Client: The target is an actinomycete protein containing a resolvase/invertase-type catalytic domain: MELLRLSVAARRVGLHPDTLRVWADAGKVPVVWVGRERRFPSQALEALVEGNGGQARERREALYVRVSGRTGQESSLAAQEAELRASTAGEVVAVFRDRASGLRESRPGLDRLLRRAQNGEFTHVRVTHEDRLARFGAAWITALLARDQVRVEVLHPKAGAPGGSEELLADFRSLVASFSGRLYGIRSRQARRRLLQAAAAPSAQGAADSEA

The starting design is a 75-residue minibinder: QSSLDEYLEYGEQILEKIVKGEKITEEEKAELERLSQKAKRDHAEEMRELEMDELFEEFMETKAKFFKKVFELNQ

Predicted starting complex, target first:
Amino acid sequence: MELLRLSVAARRVGLHPDTLRVWADAGKVPVVWVGRERRFPSQALEALVEGNGGQARERREALYVRVSGRTGQESSLAAQEAELRASTAGEVVAVFRDRASGLRESRPGLDRLLRRAQNGEFTHVRVTHEDRLARFGAAWITALLARDQVRVEVLHPKAGAPGGSEELLADFRSLVASFSGRLYGIRSRQARRRLLQAAAAPSAQGAADSEA
Amino acid sequence: QSSLDEYLEYGEQILEKIVKGEKITEEEKAELERLSQKAKRDHAEEMRELEMDELFEEFMETKAKFFKKVFELNQ
Repeated sequence: MELLRLSVAARRVGLHPDTLRVWADAGKVPVVWVGRERRFPSQALEALVEGNGGQARERREALYVRVSGRTGQESSLAAQEAELRASTAGEVVAVFRDRASGLRESRPGLDRLLRRAQNGEFTHVRVTHEDRLARFGAAWITALLARDQVRVEVLHPKAGAPGGSEELLADFRSLVASFSGRLYGIRSRQARRRLLQAAAAPSAQGAADSEA
Repeated sequence: QSSLDEYLEYGEQILEKIVKGEKITEEEKAELERLSQKAKRDHAEEMRELEMDELFEEFMETKAKFFKKVFELNQ
């Protein structure tokens, strides 16, 4: 599975590089951006050679929907999925769902999506808003998917999801609270061990059996 | 008060200003970064002793990315 530079891609399919560039600029050939550099998935080029490059007819879509809470947000997930299904341009073959903060890079649904993309199970991943995919590093997730010949499409590319700012704030405060609570718990366990250690010392032998 | 506590408290003050719609000055952004680096330095040994060094690094990096994003959105 290869991402090819323009000149290599053109040679592979027997086109002049300028012709392939024009087709890519017109959206007739799938491209992937690695930083500012255009790359061509080898499977998309093979489809172009075999037919009209009918990406819409050969589309296999995976939908990704996400909310930050673990419960009580089923209607938001359902609304995202419904909107994505209403605008599909091909067969929907998978739906991946997460109830996880967009501040985290590893999420169960996203991880499964990435593995199944690596297996070639779909050609497109669709999200309603970019912040559903990630709060940070959506571009590198897009680049990872592109290496597996999967294009990311965002329904509302210039907008944040409704309530997204409040969600971001809540997620951040939850992250801070979780870290602080974990640190405090570890510090408390260490303090207790030191007290038990001091009570067991020879000079303290008779005094502190009740410390538990 | 620990350097980590100072950093967390200052970050909360900055966030409160952003929620109120206030702009964050370059001096305030620099102070947040200074406190972040001080917390990393001052707590490095403690985090290693607690076997929390990887978690601490991840937490500090995530918080830094969060504020970078929020500052971009705020102006």

How does it sit?

Consultant: The structures and binding effects here are all computed, with none measured by assay. Binder helix 3 lays M52, L55, F56, F59, T62, F66 and F67 along a hydrophobic target surface that includes F136, F172, L175, F179 and L183. Helices 1 and 2 add packing, and salt bridges to target R173 and R187.

Client: The first trial is H43E+K65E. Binder H43, in helix 2, grazes target R187; K65, in helix 3, pairs with target E105 and touches F136. Is this beneficial?

Consultant: No, it is predicted to be detrimental. No reliable pose emerges. Glutamate might repel target E105, but the two substitutions cannot be judged separately.

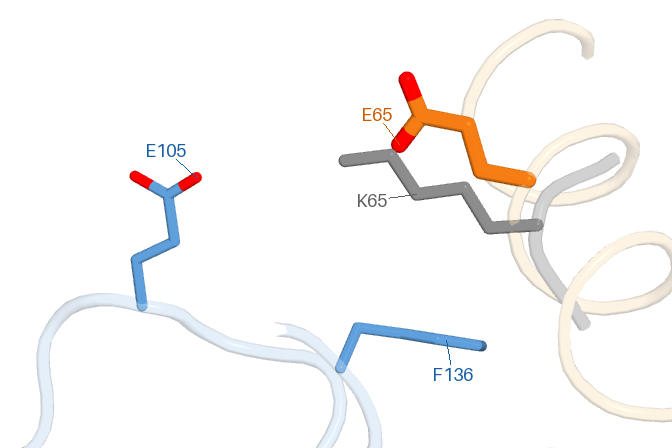
K65E beside target E105 and F136, with the old side chain gray, the new orange and target residues blue. Each close-up shows one of several predicted models, with close polar atoms joined by dashes; some don't hold up in repeat predictions, and the text doesn't count them.

Client: Binder L15, in helix 1, rests against target L169 and F172. Would L15Y tighten or loosen the grip?

Consultant: Loosen it, the prediction says. The variant's placement is uncertain; tyrosine may be too bulky or polar for this patch.

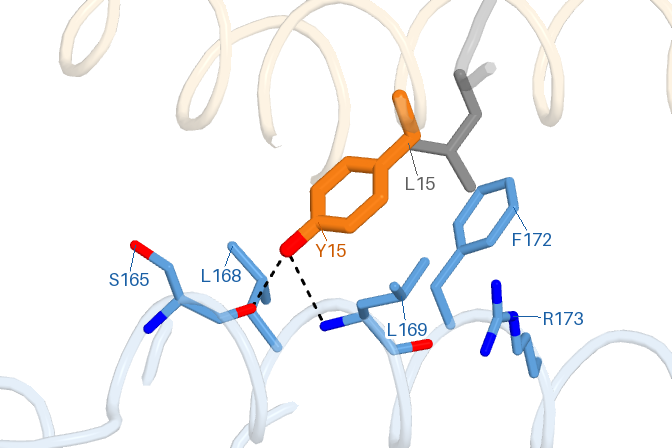
L15Y near target L169, F172 and R173.

Client: In binder helix 3, E58 has no steady partner, while F66 meets target F136, L168 and F172. Is E58V+F66L favourable or unfavourable?

Consultant: Strongly favourable in the model, so it becomes the parent sequence. V58 reaches target W140, and L66 keeps F136 and F172. Binder R48 and E49 engage target E37 and R36, while binder L55 leaves target F179 and R182. Covering tryptophan with a nonpolar side chain plausibly helps, though neither substitution can take sole credit.

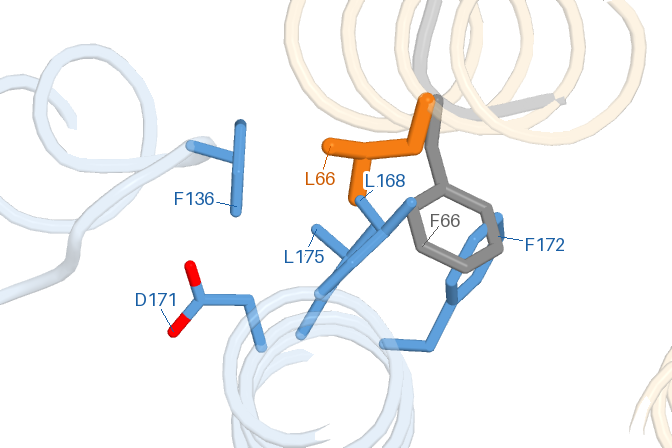
F66L near target F136 and F172, with the old binder laid onto the new pose.

Client: Binder L66 now touches target F136 and F172. How should L66I rank against the parent sequence?

Consultant: Above it in predicted binding, and it is carried forward. I66 keeps only target F136, while binder L4 gains target F179 and binder T62 gains target G137. Isoleucine branches closer to the backbone, which may seat the helices better.

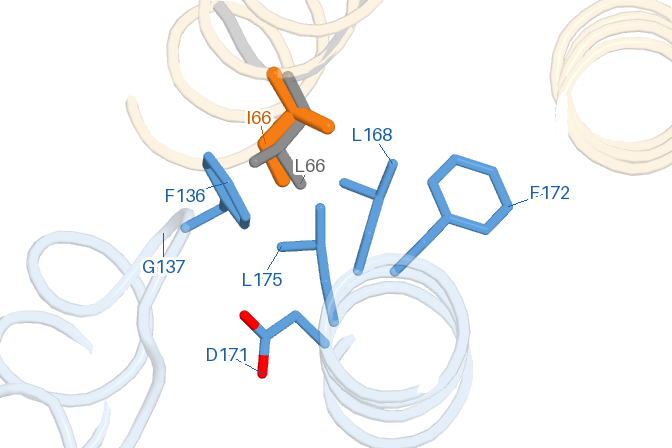
L66I among target F136, G137, L168 and F172.

Client: Binder L50, in helix 2, lies against target I186 and Q190. Any binding penalty from L50P?

Consultant: Yes, a large predicted penalty, with no dependable pose. Proline lacks the backbone hydrogen that helices use for bonding, so it probably distorts this segment besides removing leucine's packing.

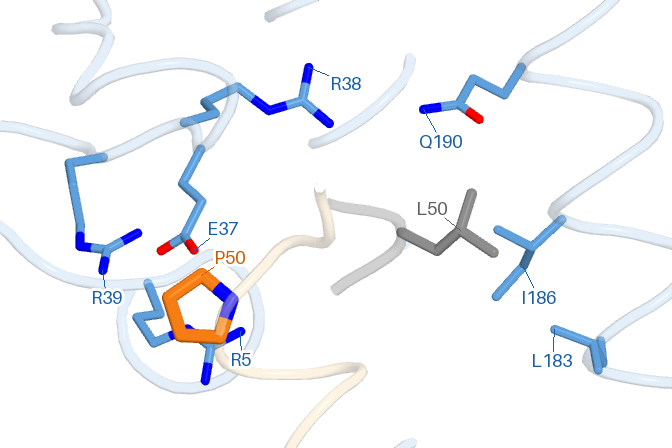
L50P laid onto the earlier pose, near target I186 and Q190.

Client: Binder L4, in helix 1, touches target F179; E54, in helix 3, hydrogen-bonds to target S7. True or false: L4P+E54S strengthens binding.

Consultant: False; modelled binding gets much weaker, and the contacts are unresolved. Proline could disturb helix 1, or serine could fall short of target S7.

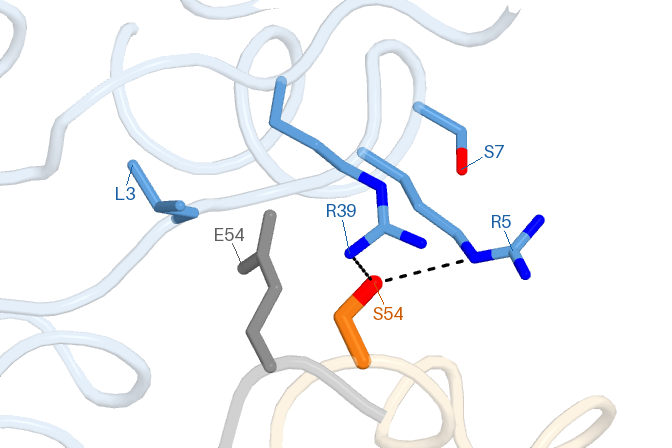
E54S near target R5 and S7.

Client: Binder E49, in helix 2, forms salt bridges with target R36 and R194. Can E49Q be regarded as beneficial?

Consultant: No, it is computed to be highly detrimental. Losing the charge is a tempting explanation, but there is no trustworthy pose to support it.

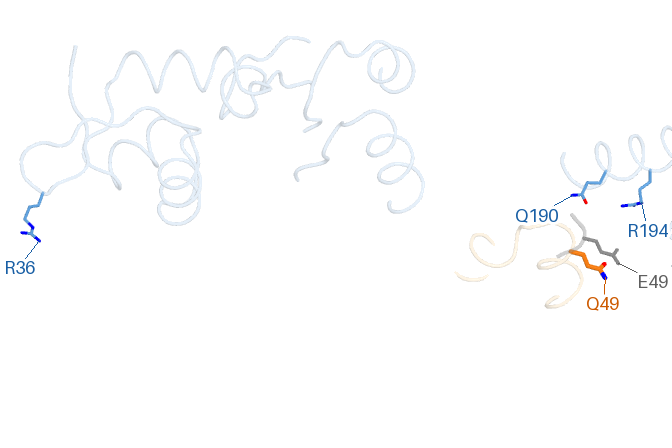
E49Q beside target R36, Q190 and R194.

Client: Its neighbour R48 pairs with target E37. Would R48Y tighten or loosen the hold?

Consultant: Loosen it greatly, by prediction. No clear arrangement emerges, but tyrosine cannot form that salt bridge, and its rigid ring may fit poorly.

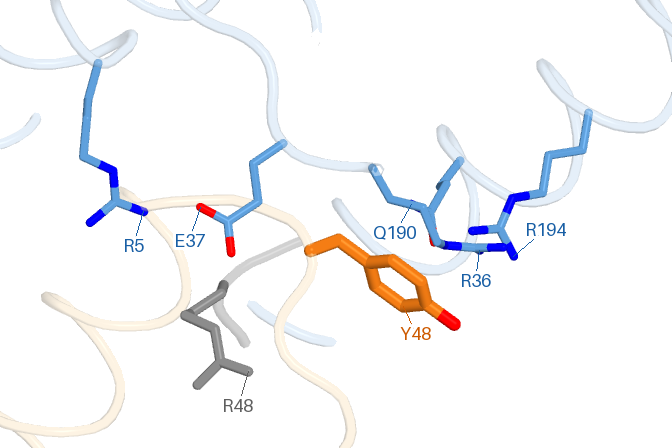
R48Y laid onto the earlier pose, near target R36 and E37.

Client: Binder loop residue E51 touches target L6, bridges to R21 and R38, and makes a backbone hydrogen bond with R147. State whether E51D is favourable or unfavourable.

Consultant: Very unfavourable for predicted binding. D51 keeps the hydrogen bond and forms a salt bridge with target R147, but loses its other partners. Binder E49 also releases target R36. The charge is unchanged, so aspartate's shorter reach is the likely problem.

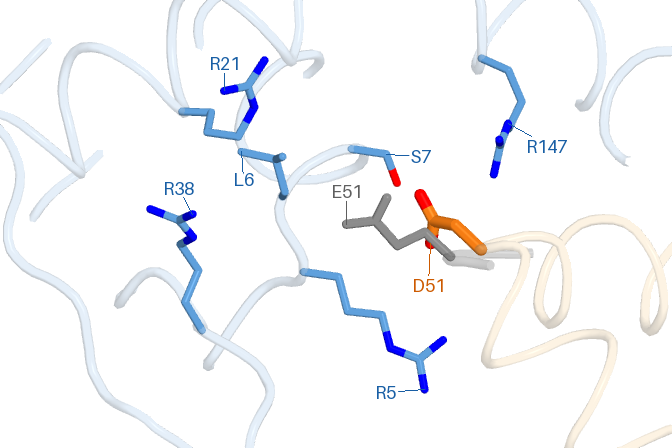
E51D among target L6, R21, R38 and R147.

Client: Back to binder E49, partner of target R36 and R194. Where does E49S rank?

Consultant: About level with the parent sequence in the model, and it is not carried forward. S49 only brushes target R36 and E37, so the salt bridges appear dispensable. Charge loss alone therefore cannot account for E49Q, and the contacts leave the difference unexplained.

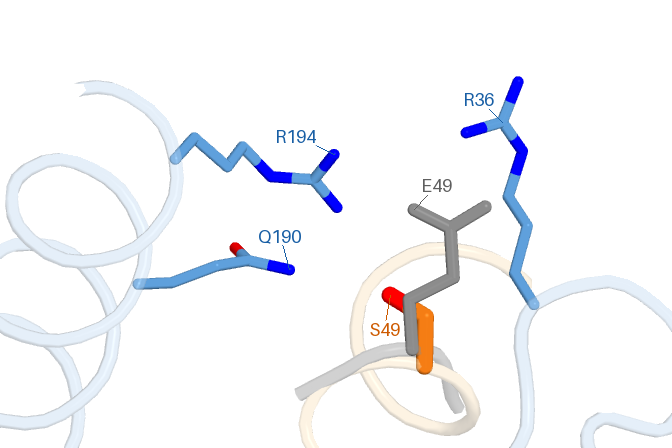
E49S beside target R36, Q190 and R194.

Client: Binder L15 currently leans on target F172. Any penalty from L15P?

Consultant: Yes, a heavy one is expected. The binder cannot be placed reliably; proline probably disrupts helix 1 and gives up the leucine contact.

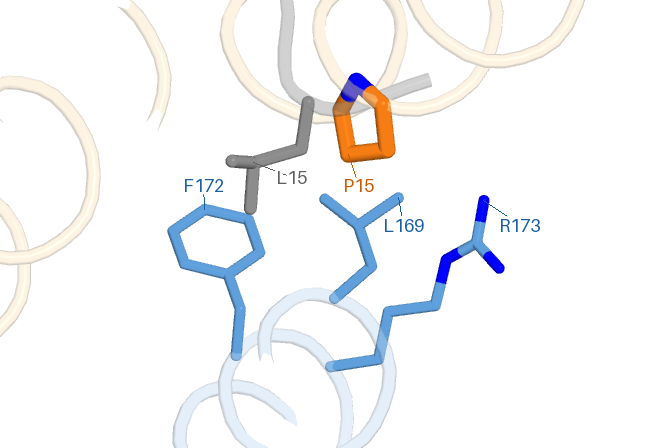
L15P near target L169, F172 and R173.

Client: Binder L55, in helix 3, now nestles among target W140, A143, L144 and R147. True or false: L55Y strengthens binding.

Consultant: False; predicted binding weakens sharply. Y55 lies against target F179 and R182 instead, and binder E49 and E51 lose contact with target R36 and L6, respectively. The ring may be too large for leucine's niche, shifting the binder.

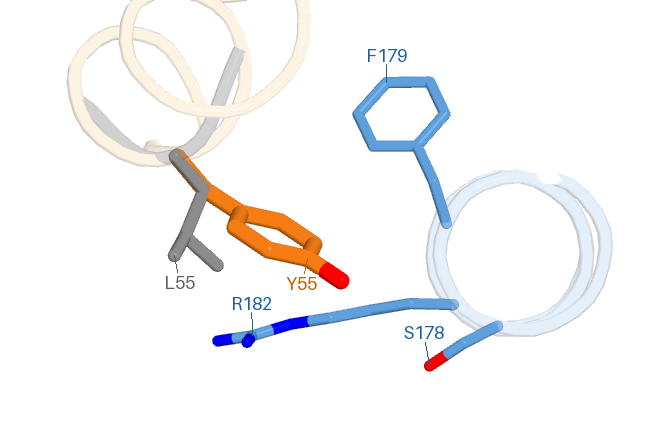
L55Y near target S178, F179 and R182, with the old binder laid onto the new pose.

Client: Further along that helix, T62 contacts target G137, W140 and L175. Is T62F beneficial?

Consultant: No, the model finds it severely detrimental and gives no convincing pose. A space that suits threonine probably cannot hold a phenyl ring.

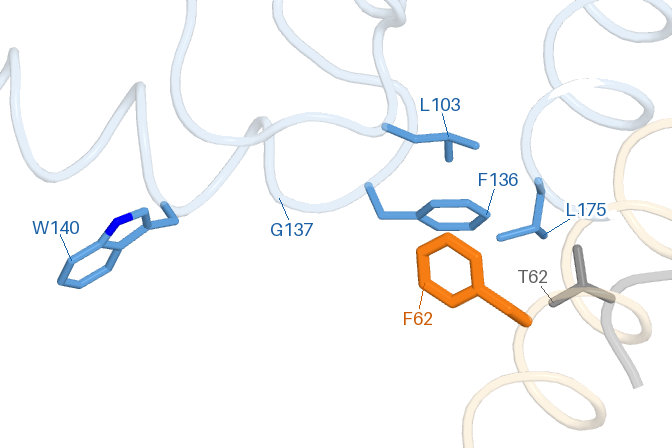
T62F among target G137, W140 and L175.

Client: Binder D53, early in helix 3, has a salt bridge to target R5. Would D53V tighten or loosen the grip?

Consultant: Loosen it considerably, as modelled. V53 finds no steady partner, and the binder also loses contacts at target R36 and L6. The aspartate may help orient this end of the binder.

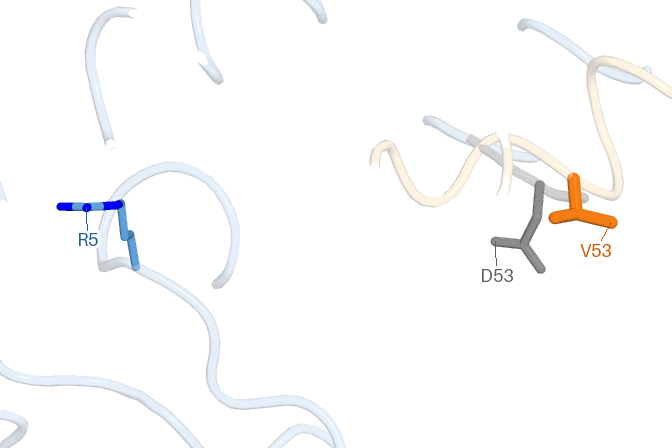
D53V beside target R5.

Client: Binder E51 holds target L6, R21, R38 and R147, while V70, in helix 3, touches target L168. Is E51G+V70A favourable or unfavourable?

Consultant: Very unfavourable, by prediction. G51 retains only the backbone bond to target R147, and A70 scarcely reaches target L168. Salt bridges to target R5 and R36 also disappear. Harm from losing glutamate would agree with E51D, but this trial does not isolate it.

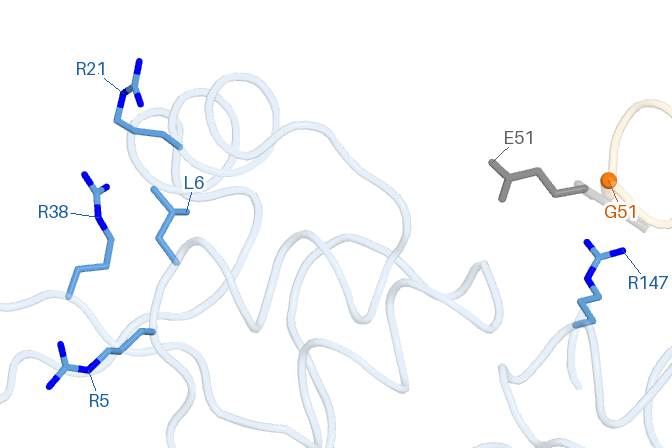
E51G among target L6, R21, R38 and R147.

Client: Binder V58, in helix 3, sits against target W140 and A143. How should V58L rank against the parent sequence?

Consultant: Above it in computed binding, so it is kept. L58 retains target W140, binder I66 gains target F172, and binder K69 gains target L168. Binder T62 leaves target G137 and W140, and the hydrogen bond to target S7 goes. Leucine's length and preference for helices may improve the overall fit.

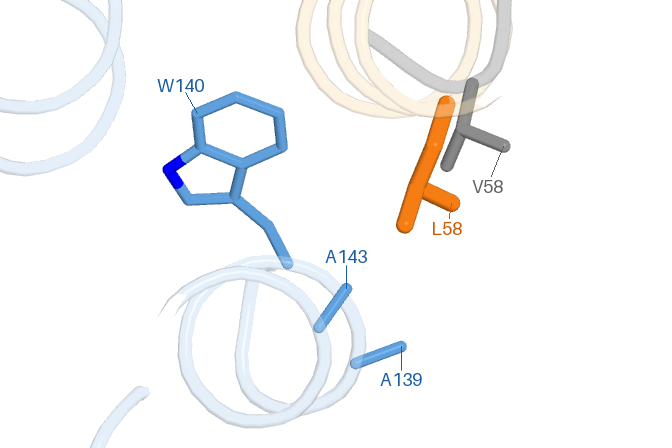
V58L near target A139, W140 and A143.

Client: Which design is best overall?

Consultant: The one carrying E58L+F66I relative to the start, which it far exceeds in predicted binding, with a confidently modelled interface: QSSLDEYLEYGEQILEKIVKGEKITEEEKAELERLSQKAKRDHAEEMRELEMDELFELFMETKAKIFKKVFELNQ

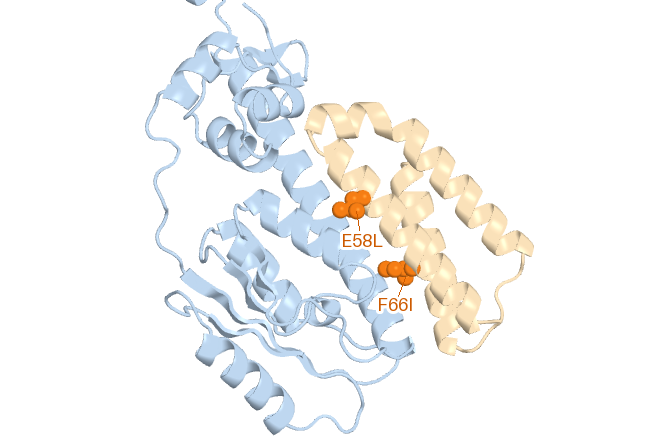
The final complex, with the target pale blue, the binder pale orange and the E58L+F66I side chains as orange spheres.

Client: What does this target want from a binder?

Consultant: The predictions favour a hydrophobic helix 3 face with carefully sized side chains: leucines at binder positions 55 and 58 against target W140, a compact residue at 62, and isoleucine at 66 by target F136 and F172. Binder M52, F56 and F59 cover target F179, though no trial varies them, and binder L15 and L50 extend the packing.

They also favour matching charges: a full-length glutamate at binder 51 for target R21 and R38, aspartate at binder 53 and arginine at binder 48. Binder position 49 accepts serine but not glutamine. They argue against helical prolines, aromatic rings at binder 15, 48, 55 or 62, and the H43E+K65E pair.